The target was UR26_C0008G0009, a small bacterial protein of the UPF0235 family. The site on it took in strands near the start of the chain, a helix toward the far end, and the neighbouring loops.

The target sequence: MAVIFEVKVVPSSGCNKWVMDKSGKLKCYLKSAPERGLANYELISLIAKALKLTKMDVEIVSGQTSRNKKVKVLADIKLSDILEKLGVKDIDLGRQGNILG

The starting binder, a nanobody: DVQLQESGGGSVQAGGSLTLSCTASGLNVRVSEMGWYRQAPGKERELIATIYFGGIMAYKDSVQGRFIITRDNTGDNTKSTVTLQMNRLKPEDTAVYYCNTKNVFTGEETWGQGTRVTVSS

Modelled complex:
């Protein structure tokens, strides 16, 4: 079973974190430089580790040179369970209160 | 309490199309994931497609490109309708299709009663 979902990446960040933005889109902050090979490898590694999968089970299937990527995960897993295992913060829009209007 | 109404099943020949619909009421739209699972005879229930309130979608790889999930959150914040357009149907798509909702904050799930889809060769 494989599932495909979208991720917006922000490279050259001081930390790794996952957030839901105000529009409900998934965003991933990466430490690696924006050079596509480094950021892509880090993204795959983070997802594989969080889901307890191997890197062979995670693939970027589109957007390799874009901040907007589609990721394929070879697992029978719901999107909401993926988000939970990634530790996505700010899922509840009313609790995104640290972001001014 | 979340309530689901499913519709749109039936029989079709291979290569045909069907549309499934699921309307959830009593839902907290902004923290919900909705979608379909299917169960063929003698097989386990499997995830087919889901869509988050913000529009993020996930598909089973074998149906991507053939099935299209869309979500309409118009109206108040307690109702949402998801639609599964199933194209280029194959006999292997024959199953009972179950609508599902999940509150991603609490983990609470609600399941539909199931809608039979039969694809004949």
């Amino acid at each position: 079973m494989a599932v495909i979902f979208e991720v917006k990446v922000v490279p050259s960040s001081g930390c790794n974190k996952w957030v839901m933005d105000k529009s409900g889109k998934l965003k991933c902050y990466l430490k690696s430089a924006p050079e596509r090979g480094l950021a892509n490898y880090e993204l795959i590694s983070l997802i594989a580790k969080a889901l307890k999968l191997t890197k062979m089970d995670v693939e970027i299937v589109s957007g390799q040179t874009s901040r907007n990527k589609k990721v394929k995960v070879l697992a029978d897993i719901k999107l909401s369970d993926i988000l939970e295992k990634l530790g996505v913060k700010d899922i509840d829009l009313g609790r995104q209160g640290n972001i001014l209007g | 309490d979340v309530q689901l109404q499913e519709s749109g099943g039936g029989s079709v020949q291979a290569g045909g199309s069907l549309t499934l619909s699921c309307t959830a009421s009593g839902l907290n739209v902004r923290v919900s994931e909705m979608g379909w699972y299917r169960q063929a005879p003698g097989k386990e229930r499997e995830l087919i497609a889901t869509i988050y309130f913000g529009g993020i979608m996930a598909y089973k790889d074998s149906v991507q490109g053939r099935f299209i999930i869309t979500r309409d959150n118009t109206g108040d914040n307690t109702k949402s309708t998801v639609t599964l357009q199933m194209n280029r149907l194959k006999p292997e798509d024959t199953a009972v299709y179950y609508c599902n909702t999940k509150n991603v904050f609490t983990g609470e799930e609600t399941w539909g009663q199931g809608t039979r889809v039969t694809v004949s060769s």

Residues are numbered sequentially along each chain, not by an antibody scheme, and CDR1, CDR2 and CDR3 are the nanobody's variable loops. Every structure and outcome here came from computer prediction, with no laboratory measurement behind it. A script made each set of changes to the running best, which at first was the starting nanobody.

The first design carried Gly54Phe and Gly55Lys in CDR2, with Val104Tyr in CDR3. It was a poorer predicted binder than the start. Neither nanobody could be placed on the target with confidence, so there were no contacts to compare. All three changes added bulk, but whether that mattered was unclear.

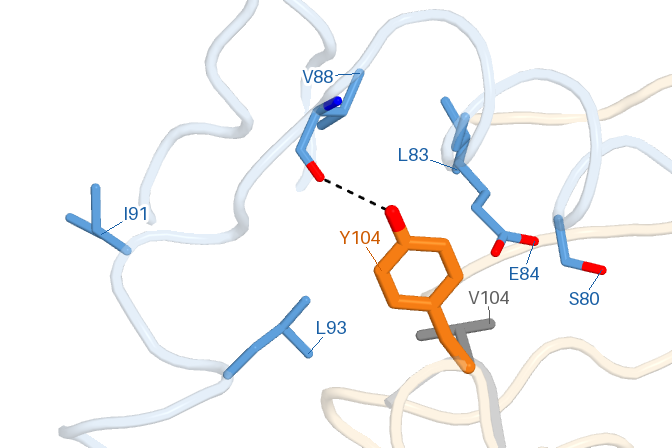
Val104Tyr is shown near target Leu83, Glu84 and Val88, with the old side chain gray, the new one orange and target residues blue. Here and below, any dashes link polar atoms that lie close in one sampled model; some don't hold up in repeat predictions, and the text doesn't count them.

Next came Glu33Thr in CDR1 and Tyr52Leu in CDR2, which also gave a poorer predicted binder. One change removed a negative charge and the other an aromatic ring. With still no trustworthy model of the complex, the loss could not be traced to either.

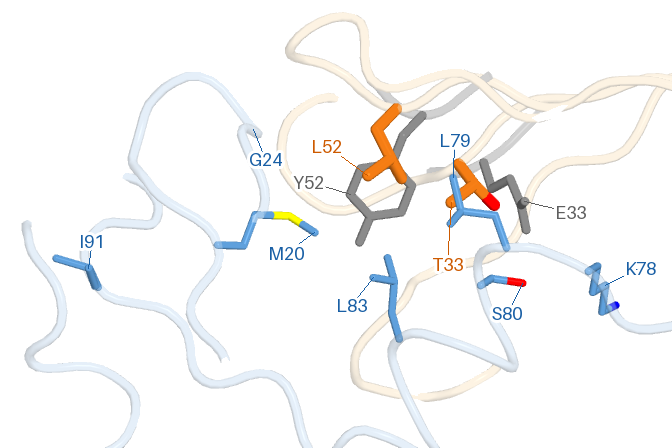
Tyr52Leu and Glu33Thr are shown with target Met20, Gly24, Lys78 and Leu79.

The third design combined Phe53Tyr, Gly54Glu and Phe105Leu, and it too was a poorer predicted binder than the start. CDR2 gained a hydroxyl and a charge, while CDR3 lost a ring. Its position on the target remained uncertain, leaving the result unexplained.

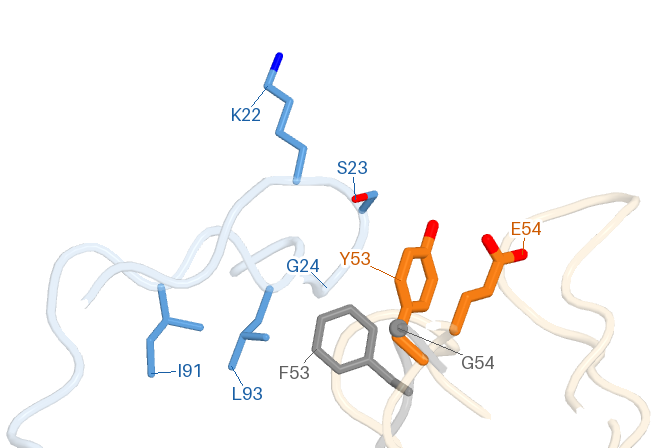
Phe53Tyr and Gly54Glu appear with target Lys22, Ser23 and Gly24.

Ile56Phe and Lys102Arg made up the fourth design. The result was a poorer predicted binder. Both changes kept the character of their positions, hydrophobic at 56 and positive at 102, and no reliable binding arrangement emerged. The start remained the running best.

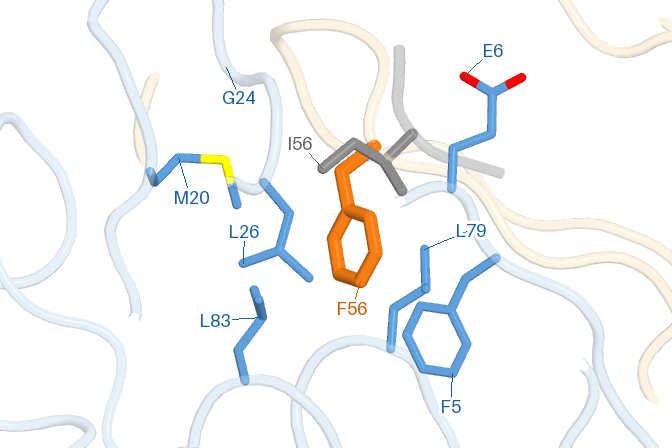
Ile56Phe is drawn among target Phe5, Met20, Leu26 and Leu79.

The fifth design took Ile56Phe and Lys102Arg together with Ala58Ser. This was a better predicted binder, and all three changes were carried forward. For the first time, the nanobody had a definite place on the target. Its Phe56 lay against target Val3, Phe5, Leu79 and Ile82, a hydrophobic patch between strand and helix that suited an aromatic ring. Binder Ser58 rested on target Val3, and binder Arg102 lay against target Lys78, although both were positively charged.

Only Ala58Ser separated this design from the fourth, so serine made the difference, at least alongside the other two changes. Its contact with target Val3 did not explain why.

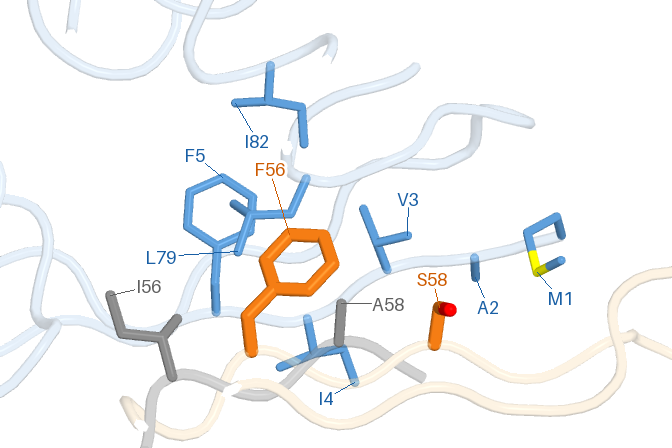
Ile56Phe and Ala58Ser are shown with target Val3, Phe5, Leu79 and Ile82.

From there, Arg30Phe, Phe56Leu and Tyr59Gly produced a far poorer predicted binder. In the running best, binder Arg30 had hydrogen-bonded to the backbone of target Lys22, Phe56 had covered the hydrophobic patch, and Tyr59 had grazed target Met1 and Ala2. Afterward, the nanobody could no longer be placed reliably. Lost packing, the missing hydrogen bond or a backbone loosened by glycine could each have contributed.

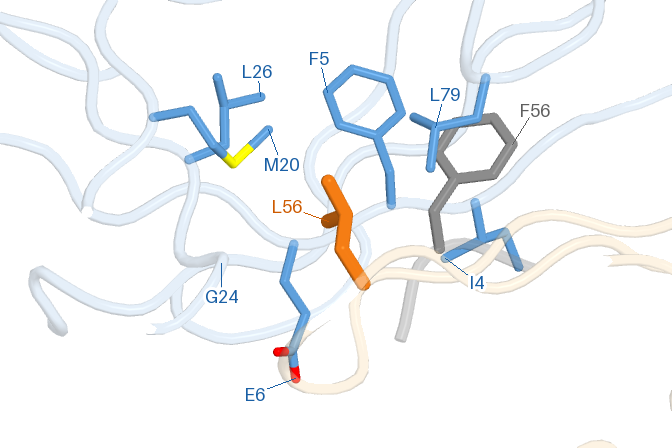
Phe56Leu appears with target Phe5, Met20, Leu26 and Leu79.

The seventh design paired Gly54Glu with Phe105Tyr and was a far poorer predicted binder than the running best. The backbone of binder Gly54 had hydrogen-bonded to target Lys25, while binder Phe105 had nestled against target Leu83 and the loop from Val88 to Ile91. No dependable complex remained. Glutamate may have disturbed a turn that favored glycine, or tyrosine's hydroxyl may have been awkward to bury among hydrophobic side chains.

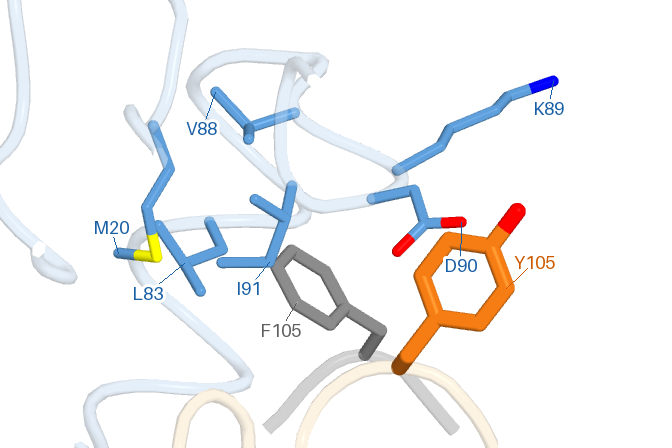
Phe105Tyr, laid onto the earlier design's pose, is shown with target Leu83, Val88 and Ile91.

Then came Val104Ile and Gly107Arg, both in CDR3. They gave a far better predicted binder, which became the running best. Binder Val104 had touched target Leu79 and Leu83, and isoleucine, one carbon larger, kept those contacts and reached target Met20 too. Binder Gly107 had made no lasting contact. Arginine there lay against target Ser80, hydrogen-bonded to its backbone, and formed salt bridges with target Asp81 and Glu84.

A long, positive side chain was a natural match for this acidic stretch of helix. Still, the changes arrived together, so the gain could not be divided between charge pairing and fuller packing.

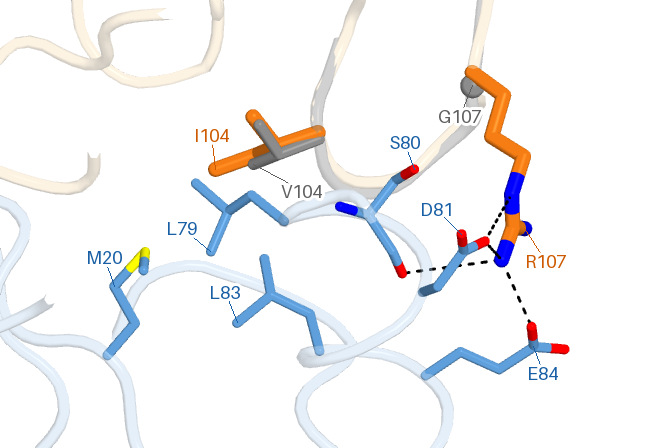
Val104Ile and Gly107Arg are drawn with target Met20, Leu79, Ser80, Asp81, Leu83 and Glu84.

With Val31Trp, Phe56Val and Phe105Asn, the ninth design was a far poorer predicted binder. Binder Asn105 held none of the phenylalanine's contacts with the target's helix and loop, and Trp31 lost valine's faint contact with target Ile91. The nanobody shifted, so that its Val56 met target Met20, Lys25, Leu26 and Leu79 but no longer Val3, Phe5 or Ile82. Binder Tyr52 also left target Gly24 and Leu79. New hydrogen bonds from binder Glu33 to target Leu79 and Ser80 apparently could not make up for so much lost packing.

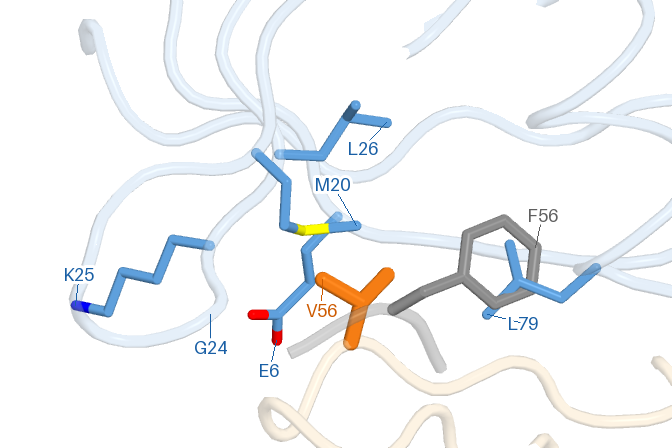
Phe56Val is shown with target Met20, Lys25, Leu26 and Leu79, the old binder laid onto the new pose.

Phe53Glu, Phe56Val and Tyr59Met followed, all in CDR2, and made a poorer predicted binder. Binder Phe53 had rested on target Ser23 and Gly24, which glutamate only brushed. Binder Val56 gave up the hydrophobic patch for a glancing contact with target Ile4, and Met59 lacked the backbone hydrogen bond that Tyr59 made with target Ala2 in the running best. Despite some new contacts from binder Arg30 and Met57, CDR2 seemed to have loosened, perhaps partly because valine was too short to stand in for a ring.

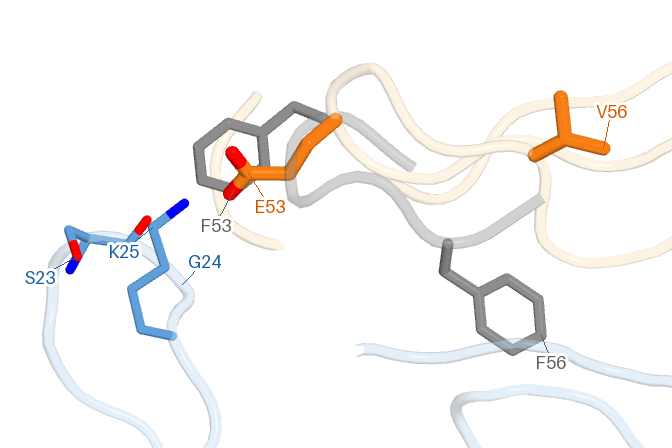
Phe56Val and Phe53Glu appear with target Ser23, Gly24 and Lys25, the old binder laid onto the new pose.

The eleventh design brought in Phe53Tyr, Arg102Trp and Phe105Tyr. It came out a far poorer predicted binder, with no credible placement. Binder Phe53 had lain on target Ser23 and Gly24, and Arg102 had both touched target Lys78 and hydrogen-bonded to target Ser80. Removing the like-charge pairing with that lysine did not rescue this combination. Tyrosine had now twice replaced binder Phe105 in a losing design, suggesting, without isolating the effect, that the surface around target Val88 and Ile91 disfavored a hydroxyl.

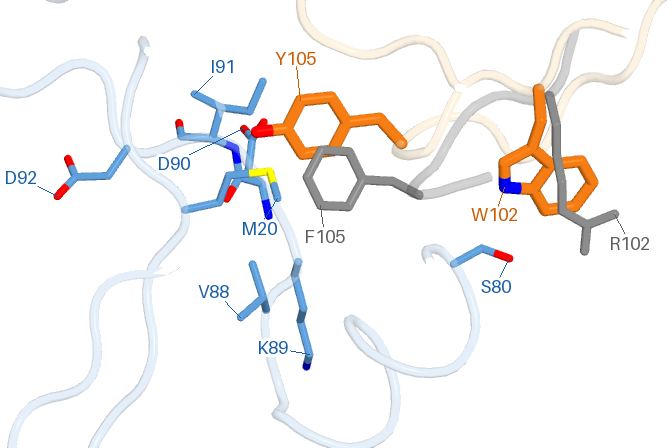
Phe105Tyr and Arg102Trp, laid onto the earlier design's pose, are shown with target Ser80, Val88 and Ile91.

Glu33Ile, Met57Trp and Ser58Asn likewise yielded a far poorer predicted binder. Binder Glu33 had only skimmed target Leu79, but Met57 had paired backbone to backbone with target Ile4, and Ser58 had sat on target Val3. The new complex was too uncertain to read. Backbone pairing needs two chains to lie close, so larger side chains at 57 and 58 may have got in the way.

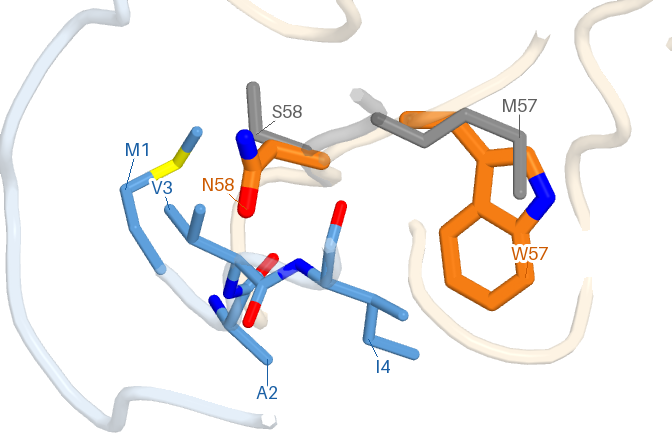
Ser58Asn and Met57Trp are drawn beside target Met1, Ala2, Val3 and Ile4.

The next design held Tyr52Asn, Tyr59Arg and Arg107Tyr. Compared with the running best, it was a far poorer predicted binder and had no settled position. Binder Tyr52 had spanned target Met20, Gly24 and Leu79, Tyr59 had bonded to the backbone of target Ala2, and Arg107 had paired with target Asp81 and Glu84. Asparagine offered less packing surface and tyrosine could not form salt bridges, so several causes were plausible.

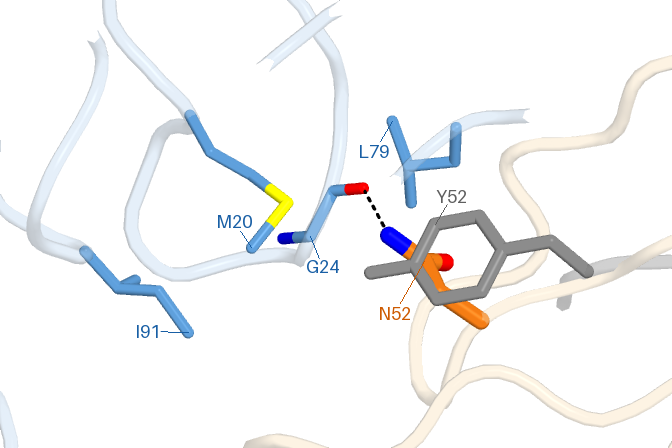
Tyr52Asn appears with target Met20, Gly24 and Leu79.

Gly54Leu, Gly55Glu and Arg102Leu were tried together, and the outcome was again a far poorer predicted binder. Previously, binder Gly54 and Arg102 had hydrogen-bonded to target Lys25 and Ser80 respectively, and Gly55 had lightly touched target Ile4 and Phe5. No contacts could be trusted afterward. Replacing both glycines may have strained the turn, and glutamate may have been repelled by nearby target Glu6.

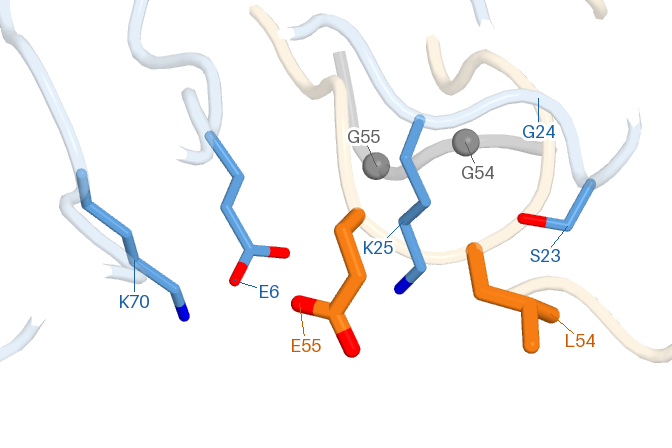
Gly55Glu and Gly54Leu are shown with target Glu6, Gly24 and Lys25.

The fifteenth design changed the same turn with Phe53Asn and Gly55Ser. It was a better predicted binder and took over as the running best. Where binder Phe53 had simply rested on target Ser23 and Gly24, asparagine hydrogen-bonded to their backbone. Binder Ser55 went beyond glycine's faint contacts, lying against target Glu6 and hydrogen-bonding to it, including backbone to backbone. Binder Lys60 also reached target Met1.

In exchange, binder Gly54 lost its bond to target Lys25, and Ile104 lost touch with target Met20. Compact, neutral hydrogen-bonding residues seemed to suit this polar edge of the site, though neither change was tested alone.

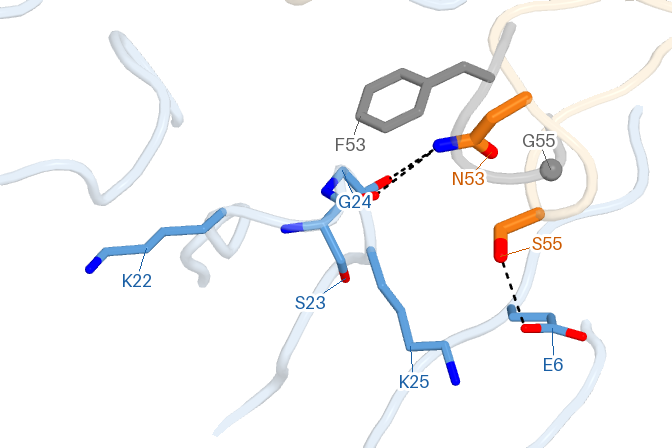
Gly55Ser and Phe53Asn are drawn with target Glu6, Ser23 and Gly24.

Val29Ser and Met57Ile then gave a poorer predicted binder. Binder position 29 made no stable contact before or after, and Ile57 kept the backbone bond to target Ile4, so the changed residues' own contacts did not explain the result. The losses lay elsewhere, as binder Lys60 left target Met1 and binder Phe105 left target Ile91, hinting at an indirect effect.

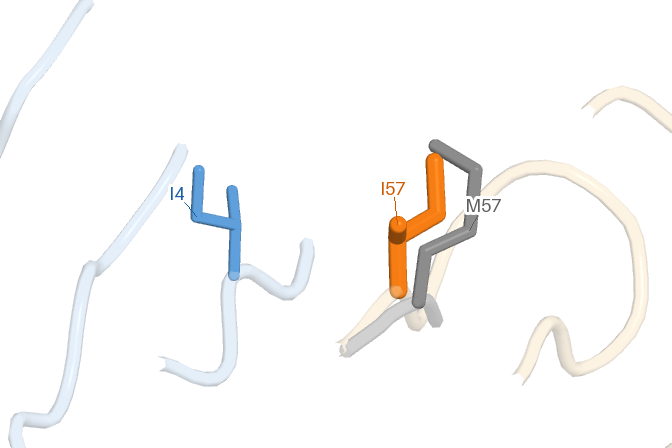
Met57Ile is shown beside target Ile4.

Combining Tyr52Leu with Met57Ile made a far poorer predicted binder than the running best. Binder Leu52 kept target Leu79 but no longer reached Met20 or Gly24. The backbone bonds from binder positions 57 and 59 to target Ile4 and Ala2 disappeared as well. Since those bonds had survived Met57Ile in the previous design, losing the tyrosine probably deepened the damage, perhaps because its ring helped hold CDR2 in line.

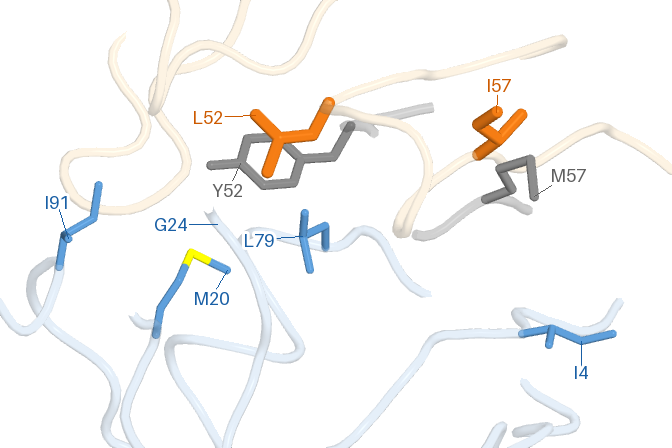
Tyr52Leu and Met57Ile appear with target Ile4, Met20, Gly24 and Leu79.

The eighteenth design, with Arg30Phe and Phe105Leu, was a far poorer predicted binder. Binder position 30 was marginal either way, grazing target Leu93. Binder Leu105, however, retained only target Asp90 from the broad surface that phenylalanine had covered. The nanobody moved, bringing its Glu33 onto target Lys78 and Leu79 and drawing its Tyr52 away from target Gly24 and Leu79. Being hydrophobic was apparently not enough at 105, where a wide, flat ring seemed to matter.

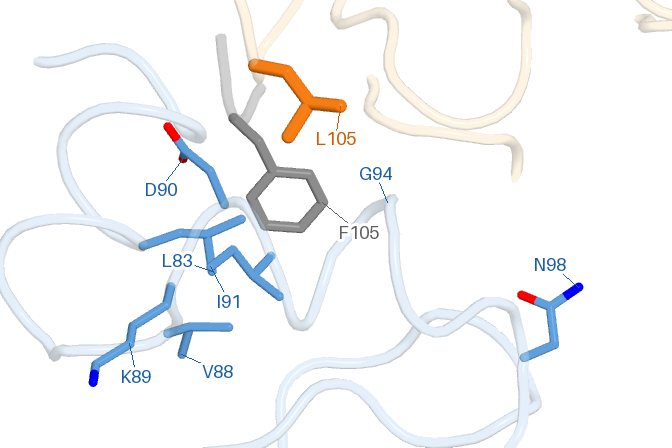
Phe105Leu is drawn with target Leu83, Val88, Lys89, Asp90 and Ile91.

Another design paired Phe56Leu with Phe105Leu, and it too proved a far poorer predicted binder. In the running best, binder Phe56 lay against target Phe5, Met20, Leu26 and Leu79, and leucine exchanged Phe5 for Leu83. Binder Leu105 left the phenylalanine's site and merely brushed target Leu93 and Leu100. The nanobody shifted much as in the ninth design, its Glu33 gaining hydrogen bonds while its Leu47 and Tyr52 lost packing. All three shifted designs lacked Phe105, which suggested that this ring helped set the binder's orientation.

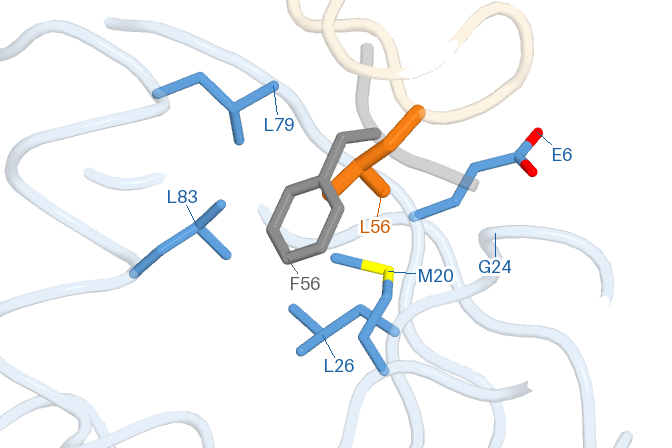
Phe56Leu is shown with target Met20, Leu26, Leu79 and Leu83, the old binder laid onto the new pose.

The best design overall was the fifteenth, carrying Phe53Asn, Gly55Ser, Ile56Phe, Ala58Ser, Lys102Arg, Val104Ile and Gly107Arg. It was a far better predicted binder than the start, with a confidently modelled interface.

Its sequence: DVQLQESGGGSVQAGGSLTLSCTASGLNVRVSEMGWYRQAPGKERELIATIYNGSFMSYKDSVQGRFIITRDNTGDNTKSTVTLQMNRLKPEDTAVYYCNTRNIFTREETWGQGTRVTVSS

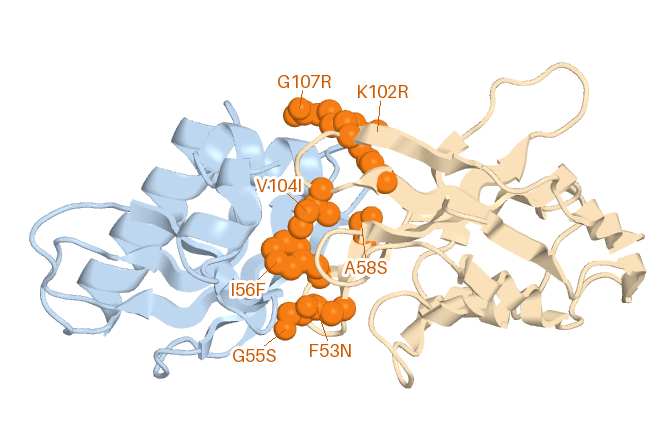
The whole final complex is shown with the target pale blue, the binder pale orange and the side chains that differ from the start as orange spheres.

So what did this target want? The predictions favored an interface carried by CDR2 and CDR3 around a hydrophobic centre. Aromatic binder residues Tyr52 and Phe56 covered the patch around target Met20 and Leu79, binder Ile104 met target Leu79 and Leu83, and binder Phe105 lay against the target's loop from Val88 to Ile91.

Around that centre, they favored matched polar chemistry. The binder's backbone at 55, 57 and 59 paired with target Glu6, Ile4 and Ala2, with small serines at 55 and 58 and methionine retained at 57. Binder Asn53 bonded to the backbone of target Ser23 and Gly24, Arg102 to target Ser80, and Arg107 supplied a positive charge for target Asp81 and Glu84.

The predictions went against designs that shrank the binder's rings at 52, 56 or 105, added a hydroxyl at 105, put bulky or charged residues at 54 or 55, or crowded 57 and 58. Because those changes always came with others, each is a pattern across designs and not a proven cause.